Let's begin with the surface the binder covers, a largely hydrophobic patch of strands and loops on an Iron Transport-associated domain from Lachnospiraceae. It is rich in methionine and valine, with some lysine alongside.

Here is the target: MKNKFVKKLAAVATVATMAMGMSVSAFAAAGDTTTLATNLYKDGKYNASAVDSNLSMGNGAVEDTTYVENSDGTYTVTLNFKSSFKAMGMKGYLKEVDVDTNQDGTFGNDDYEVVHLDGDSSKAVIGITFTTDSIPTINTKYDAKFSINVLNVMPVNAKGDIVILPGVTE

And here is our starting design, an 86-residue helical minibinder: DDGGYSPSDYQEMYDRMRQFYRRNPDKLREIERLFRILLRSIEREIRFLERNGRFRSDRERREFRQLARDVRRDEEDVAREVRRRQ

In silico complex, binder last:
Amino acid sequence: MKNKFVKKLAAVATVATMAMGMSVSAFAAAGDTTTLATNLYKDGKYNASAVDSNLSMGNGAVEDTTYVENSDGTYTVTLNFKSSFKAMGMKGYLKEVDVDTNQDGTFGNDDYEVVHLDGDSSKAVIGITFTTDSIPTINTKYDAKFSINVLNVMPVNAKGDIVILPGVTE
Amino acid sequence: DDGGYSPSDYQEMYDRMRQFYRRNPDKLREIERLFRILLRSIEREIRFLERNGRFRSDRERREFRQLARDVRRDEEDVAREVRRRQ
């Protein structure tokens, strides 16, 4: 386990070779899906100077963020989550999530679709999808409330911040 | 991968377990016992990394691997107890 050398590099696969200041749009072609690196941080603790610090214990559930340009010039954005993950030796999955996708500091007034594994609302949340007028930028932050089912026994509820990071185009 | 948790992250997880099992004192006692063992294993790993910054020898690499295995074993013991009914 290479994580053991300096206890660095949580499960986040951040590609540090991307130039600072590159806009997310530099990686997109019209009509193609663009993938953005994404982390979940402890509530209020994201630090752009130390992107590997203050990760939520729920960060293991985060896959990435993707977007595609629609024919009308809007963008369909998806926050993608794994169907299961492991933290501290325990398997869990994201059972429920609320996301402040319009970034107004409140929950419950956002227009998004929650995607569940197999289309089954009793199973893991694997996506949050919504439409925006603009490409998500690096350091875009979405407040989140989430519930994780640990080992099918213990619910864990928390708040955190979902943050867009520099990504790698395929 | 699930690496990179701090001792305070483990303490937070224990606090959540204590709340969840608050009406089952026998279960909580066993969880607490296993979690103390886990925290000690984590502290040994951290102290090793603080002393050795970088591994210079095969002996140091082997020692670190054993410390990492101890943490994983102790994590698994907690997880097994959580999964066990009653």
């Amino acid at each position: 386990m290479k994580n053991k050398f300096v206890k660095k590099l949580a499960a986040v696969a951040t590609v540090a070779t991307m130039a600072m200041g590159m806009s997310v749009s530099a990686f997109a072609a019209a009509g193609d899906t663009t993938t953005l690196a994404t982390n979940l941080y402890k509530d209020g603790k994201y630090n752009a100077s130390a992107v590997d610090s203050n990760l939520s214990m729920g960060n293991g559930a985060v896959e990435d963020t993707t977007y595609v340009e629609n024919s009308d010039g809007t963008y369909t954005v998806t926050l993608n989550f794994k169907s299961s993950f492991k933290a501290m030796g325990m398997k869990g999955y994201l059972k429920e999530v609320d996301v402040d996708t319009n970034q107004d500091g409140t929950f419950g007034n956002d227009d998004y679709e929650v995607v569940h594994l197999d289309g089954d609302s009793s199973k893991a949340v694997i996506g949050i999808t919504f439409t925006t007028d603009s490409i998500p930028t690096i350091n875009t932050k979405y407040d989140a409330k989430f519930s994780i089912n640990v080992l099918n026994v213990m619910p864990v509820n928390a708040k955190g911040d979902i943050v867009i990071l520099p990504g790698v185009t395929e | 991968d699930d690496g990179g948790y701090s001792p305070s992250d483990y303490q937070e997880m224990y606090d959540r377990m204590r709340q969840f099992y608050r009406r089952n004192p026998d279960k909580l006692r066993e969880i607490e016992r296993l979690f103390r063992i886990l925290l000690r294993s984590i502290e040994r790993e951290i102290r090793f990394l603080e002393r050795n910054g970088r591994f210079r020898s095969d002996r140091e690499r082997r020692e670190f691997r054993q410390l990492a295995r101890d943490v994983r074993r102790d994590e698994e013991d907690v997880a097994r107890e959580v999964r066990r009914r009653q």

The binder's opening loop and first helix lie against target M57, M88, M90 and the stretch from V153 to N157. Its third helix reaches target M88, G89, L151 and V153. Every structure and outcome we discuss is computed by a structural model, so the effects are plausible but unmeasured. Each trial mutates the current lead, the best design so far, and is compared with it.

## Trial 1: R72Y and E75Y

We start with R72Y and E75Y in the binder's third helix, and predicted affinity is far lower. Binder E75 lies against target M88 and G89, while R72 has no lasting contact. The model cannot place the variant reliably, so we cannot inspect the tyrosines or blame either one. We keep the starting design.

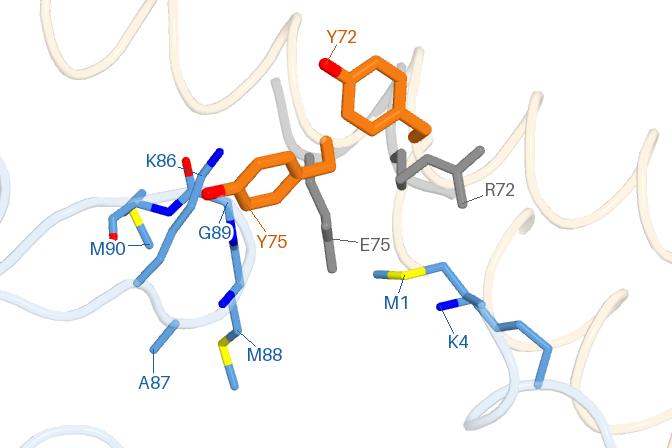
R72Y and E75Y on the earlier pose near target K86 through M90, with old side chains gray, new ones orange and target residues blue. Only one of the repeated predictions is pictured each time, with dashes for its possible hydrogen bonds; the text follows the consensus of the predictions, so the two can differ.

## Trial 2: D9Y

Next comes D9Y in the first helix, which makes the design much less likely to bind, by the model. The aspartate forms a salt bridge with target K42 and touches M57. Tyrosine gives up that charge pair, which may matter in this starting design, but we have no dependable pose to check. The mutation is dropped.

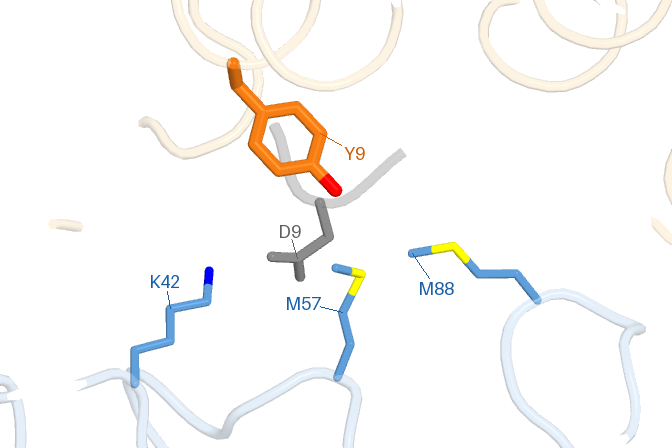
D9Y overlaid on the earlier pose, beside target K42, M57 and M88.

## Trial 3: F20N

With F20N, further along that helix, predicted affinity is again far lower. The phenylalanine rests on target V153, M154 and P155, and a small, polar asparagine is probably a poor partner for that greasy stretch. The variant's placement is uncertain, and the binder keeps F20.

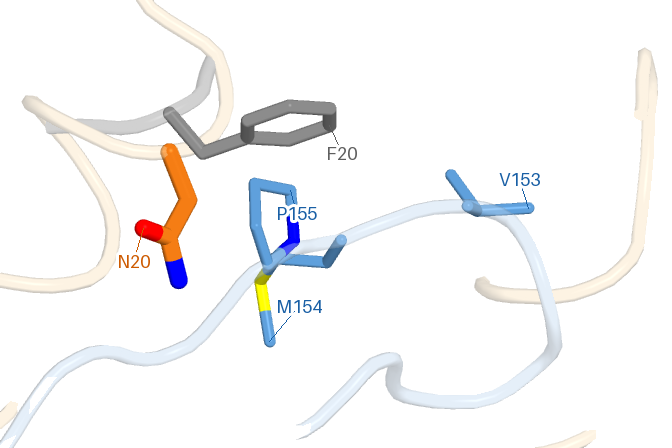
F20N overlaid on the earlier pose, with target V153, M154 and P155.

## Trial 4: R16L and F64Y

Now pair R16L in the first helix with F64Y in the third. By the model, binding is far less likely. Binder R16 leans on target V156 and hydrogen bonds to the backbone of N157, whereas binder F64 has no regular partner on the target. That makes R16L the natural suspect, but the mutations come together and give no trustworthy pose. Neither stays.

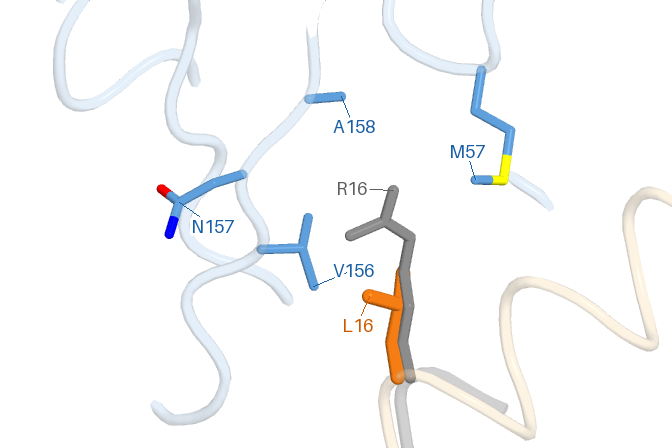
R16L near target M57, V156, N157 and A158.

## Trial 5: M17I

What about M17I, in the first helix? Predicted affinity is higher. Isoleucine touches target M90 and M154, just as methionine does. Elsewhere, binder A79 picks up target L151, while binder D9 and V82 let go of target M57 and V153, respectively. Perhaps a less flexible hydrophobic side chain sits better against those methionines, though the contacts don't settle it. This becomes the current lead.

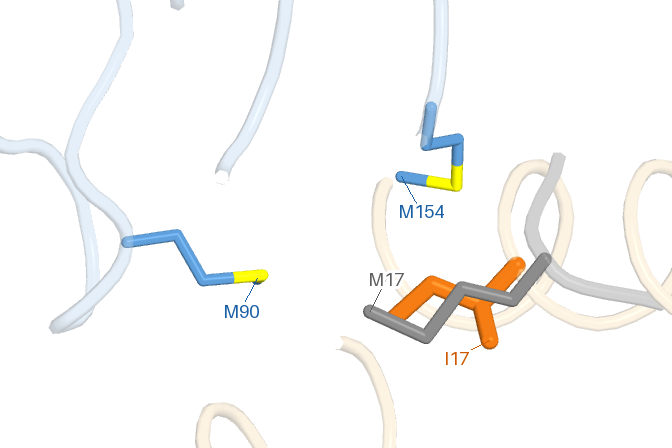
M17I against target M90 and M154.

## Trial 6: E30G and I37L

In the second helix, E30G with I37L gives much lower predicted affinity. Neither position holds the target steadily, before or after, yet the binder shifts. Among the changes, binder I17 gains target L151 and binder I42 gains target M90, while binder E75 loses target M88 and G89. Glycine can loosen a helix and leucine can alter its packing, so either might act indirectly. Both are discarded.

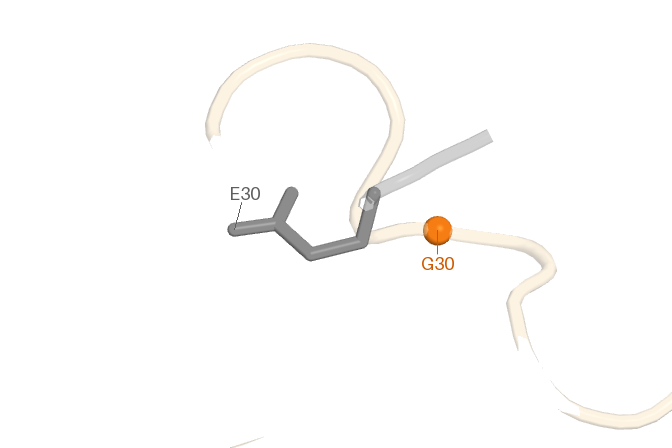
E30G with the old binder laid onto the new pose, and no target residue near enough to draw.

## Trial 7: R16I and R85M

Put R16I in the first helix and R85M in the third, and the design is less likely to bind, by the model. Isoleucine keeps the contact with target V156 but loses the hydrogen bond to N157, and binder F20 slips off target V153. Binder position 85 only grazes V153 either way. The first-helix losses may contribute, though we cannot separate the mutations. The current lead stands.

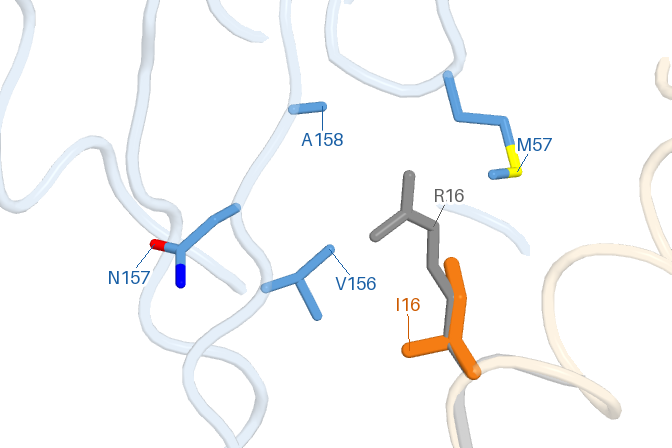
R16I beside target M57, V156, N157 and A158.

## Trial 8: I37L

Here is I37L on its own, and predicted affinity is far lower. Binder I37 has no persistent target contact in this lead, and the variant finds no reliable pose, so contacts don't explain the drop. Packing among the binder's helices may be sensitive to side-chain shape here. We do learn that I37L can do predicted harm without E30G, and isoleucine stays.

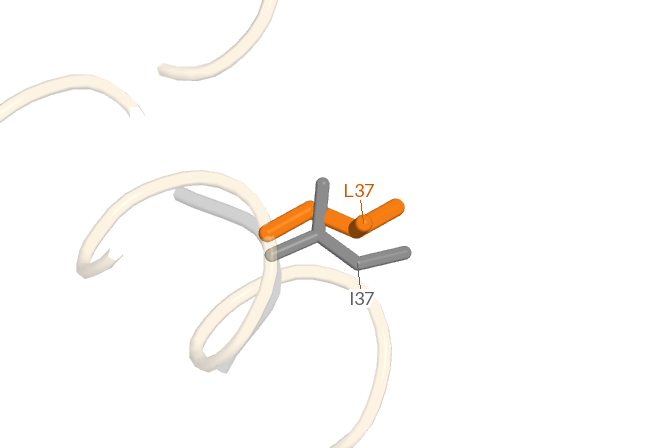
I37L overlaid on the earlier pose, with no target residue within drawing range.

## Trial 9: R16L

Taken alone, R16L makes binding much less likely, by the model. Leucine still touches target V156, but the hydrogen bond to the N157 backbone disappears and the binder moves. Branched aliphatic side chains seem to suit this position poorly in this lead, although we cannot assume the missing bond is the cause. We keep arginine.

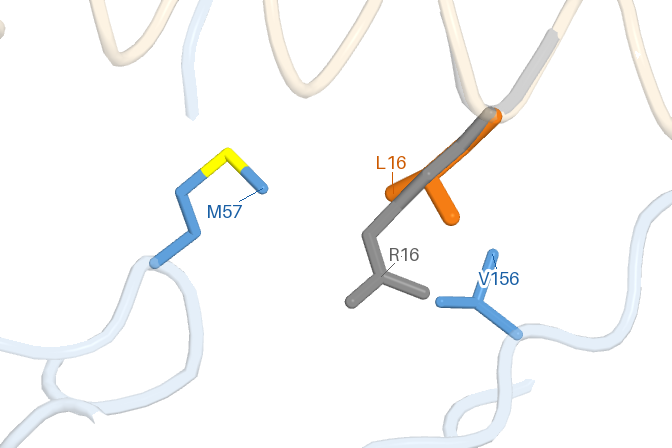
R16L near target M57 and V156, with the old binder laid onto the new pose.

## Trial 10: I42V and E75Y

We combine I42V in the second helix with E75Y in the third, and predicted affinity is far higher. Curiously, neither new side chain makes a steady target contact, so position 75 gives up target M88 and G89. The binder repositions, and its D2 now meets target A87 and M88, hydrogen bonding to the M88 backbone. Binder I17 loses target M90, and binder A79 and V82 leave target L151.

In this pose, the second helix lies along the target. The gain plausibly comes from the new seating as a whole, and neither mutation gets sole credit. Both join M17I in the current lead.

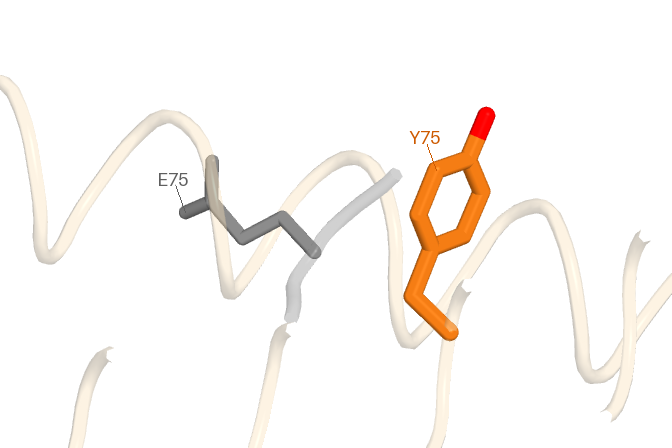
E75Y with the old binder laid onto the new pose, and no target residue close enough to show.

## Trial 11: L34I

L34I, in the second helix, leaves predicted affinity about the same. The side chain trades target M154 for M90, while binder F20, I37 and L38 gain target P155, L151 and M88, respectively. One hydrophobic arrangement seems about as good as the other, so we stay with leucine.

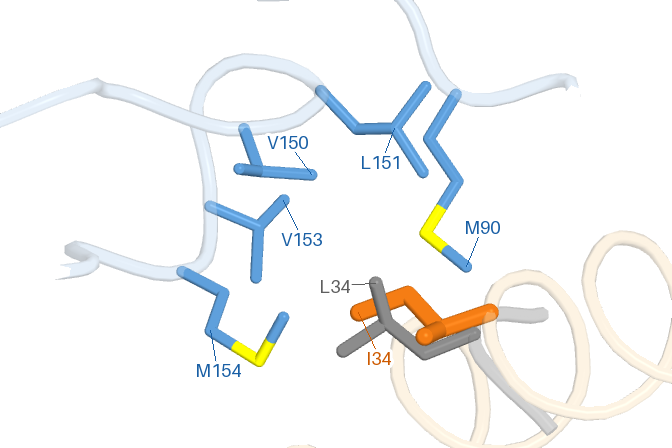
L34I among target M90, L151, V153 and M154.

## Trial 12: R16H

With R16H, the design is about as likely to bind as the current lead, by the model. Histidine touches target M154 and V156, without the hydrogen bond to N157. That bond therefore looks dispensable here, perhaps because the ring's packing makes up for it. The mutation is not carried forward.

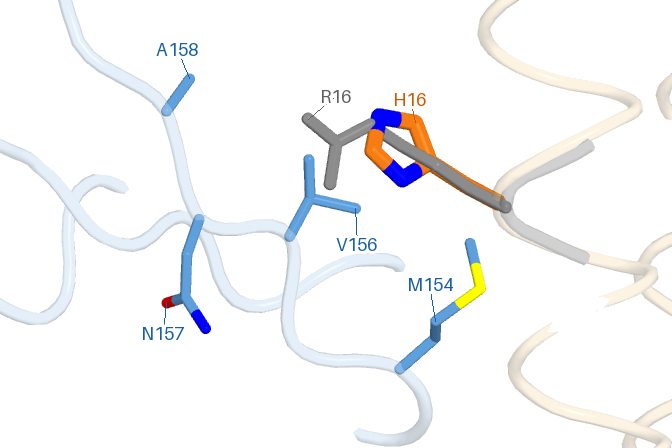
R16H with target M154, V156, N157 and A158.

## Trial 13: L34M and S41I

Back in the second helix, L34M and S41I together lower predicted affinity. Methionine keeps target M154 and adds M90, while binder position 41 moves from target M88 to G89. Meanwhile, binder D2 loses target K86, A87 and its hydrogen bond to the M88 backbone. Loosening that loop may be the cost, though either mutation could be responsible. We keep neither.

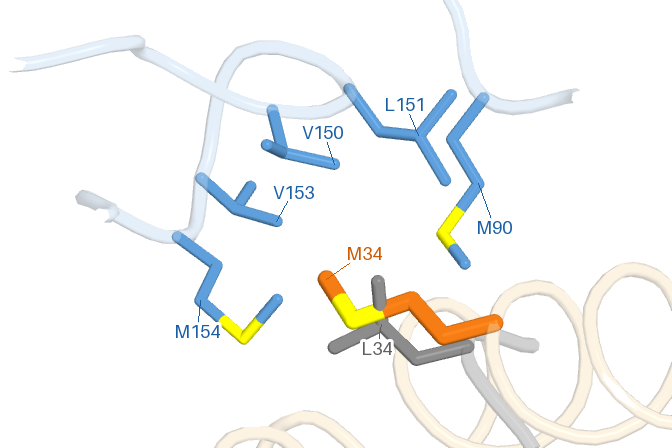
L34M near target M90, L151, V153 and M154.

## Trial 14: D9Y

D9Y returns, now in the current lead, and predicted affinity is essentially unchanged. The salt bridge goes, but tyrosine lies against target K42, L55 and M57 and hydrogen bonds to the L55 backbone. Among other gains, binder S41 bonds to the backbone of target M88. These contacts may offset the lost charge pair. Compare trial 2, and you see how much the surrounding design matters. The aspartate remains.

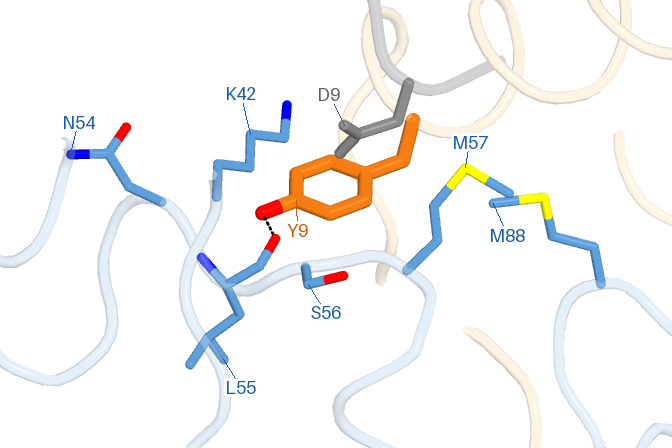
D9Y beside target K42, L55 and M57.

## Trial 15: R16F and V42I

Now take R16F with V42I, which restores the original isoleucine. By the model, binding is about equally likely. Phenylalanine covers target M57, M154 and V156, so ring packing may again replace the hydrogen bond. Binder position 42 still has no steady target partner. This hints that E75Y matters more than I42V in trial 10, though R16F clouds the comparison. The current lead is unchanged.

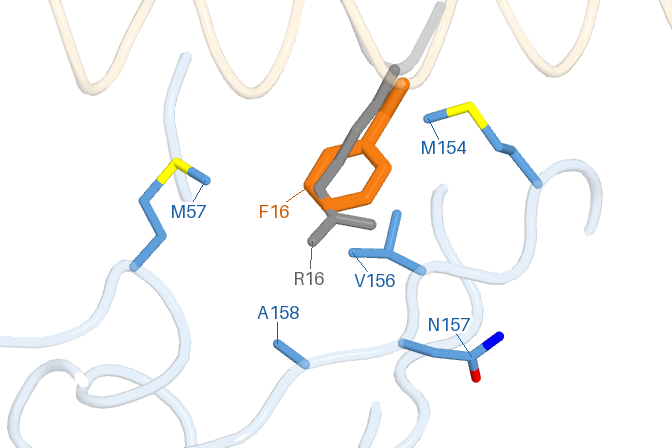
R16F with target M57, M154, V156 and N157.

## Trial 16: E30W

E30W, in the second helix, makes no appreciable difference to predicted affinity. Glutamate and tryptophan both touch target V153, and binder R33 loses target L151. The larger ring finds no new partner, which may be why it adds nothing. We keep glutamate.

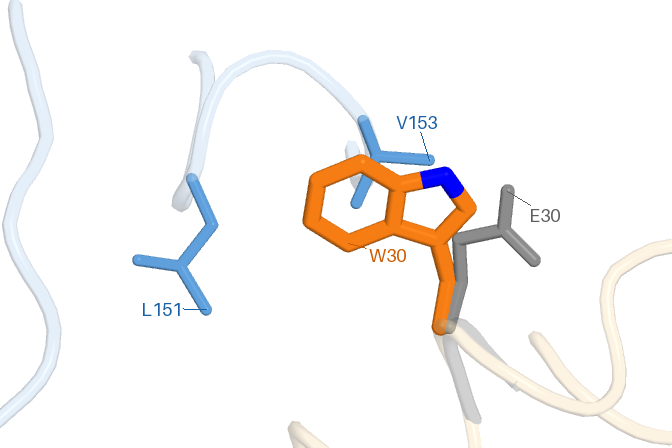
E30W next to target L151 and V153.

## What this target wants

Our best design overall comes from trial 10. It carries M17I, I42V and E75Y, with a confidently modelled interface and far higher predicted affinity than the start.

Here is its sequence: DDGGYSPSDYQEMYDRIRQFYRRNPDKLREIERLFRILLRSVEREIRFLERNGRFRSDRERREFRQLARDVRRDYEDVAREVRRRQ

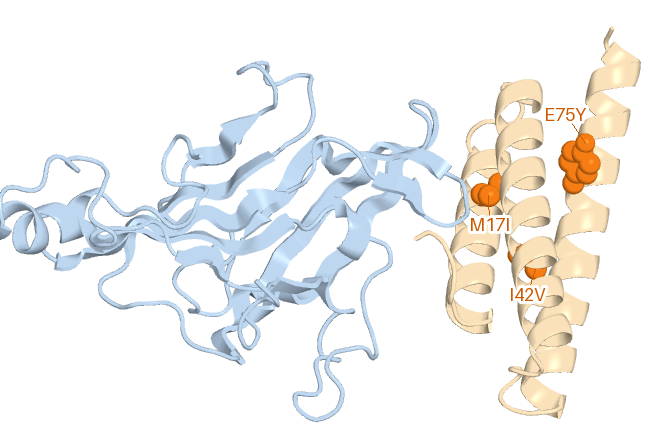
The final complex, with the target pale blue, the binder pale orange and side chains that differ from the start as orange spheres.

The predictions favor hydrophobic cover for the target's methionines. Binder Y5, Y10 and M13 gather around target M88, binder M13 and I37 meet target M90, and binder I17, F20 and L34 cover target M154. Isoleucine is preferred to methionine at 17, and either leucine or isoleucine serves at 34. They also favor V42 and Y75 together, apparently through how the binder sits.

Polar contacts complete the interface, with binder D2 bonding to the backbone of target M88 and G89, binder D9 pairing with target K42, and binder R16 reaching the backbone of target N157. In the final design, the model also accepts tyrosine at 9, and histidine at 16, or phenylalanine there alongside V42I.

What should we avoid? In the designs where they are tried, the predictions disfavor a small polar residue such as asparagine at 20, leucine at 37, leucine and possibly isoleucine at 16, and L34M with S41I, which loosens the opening loop. Extra contacts alone do not promise higher predicted affinity, so judge each side chain together with the pose of the whole binder.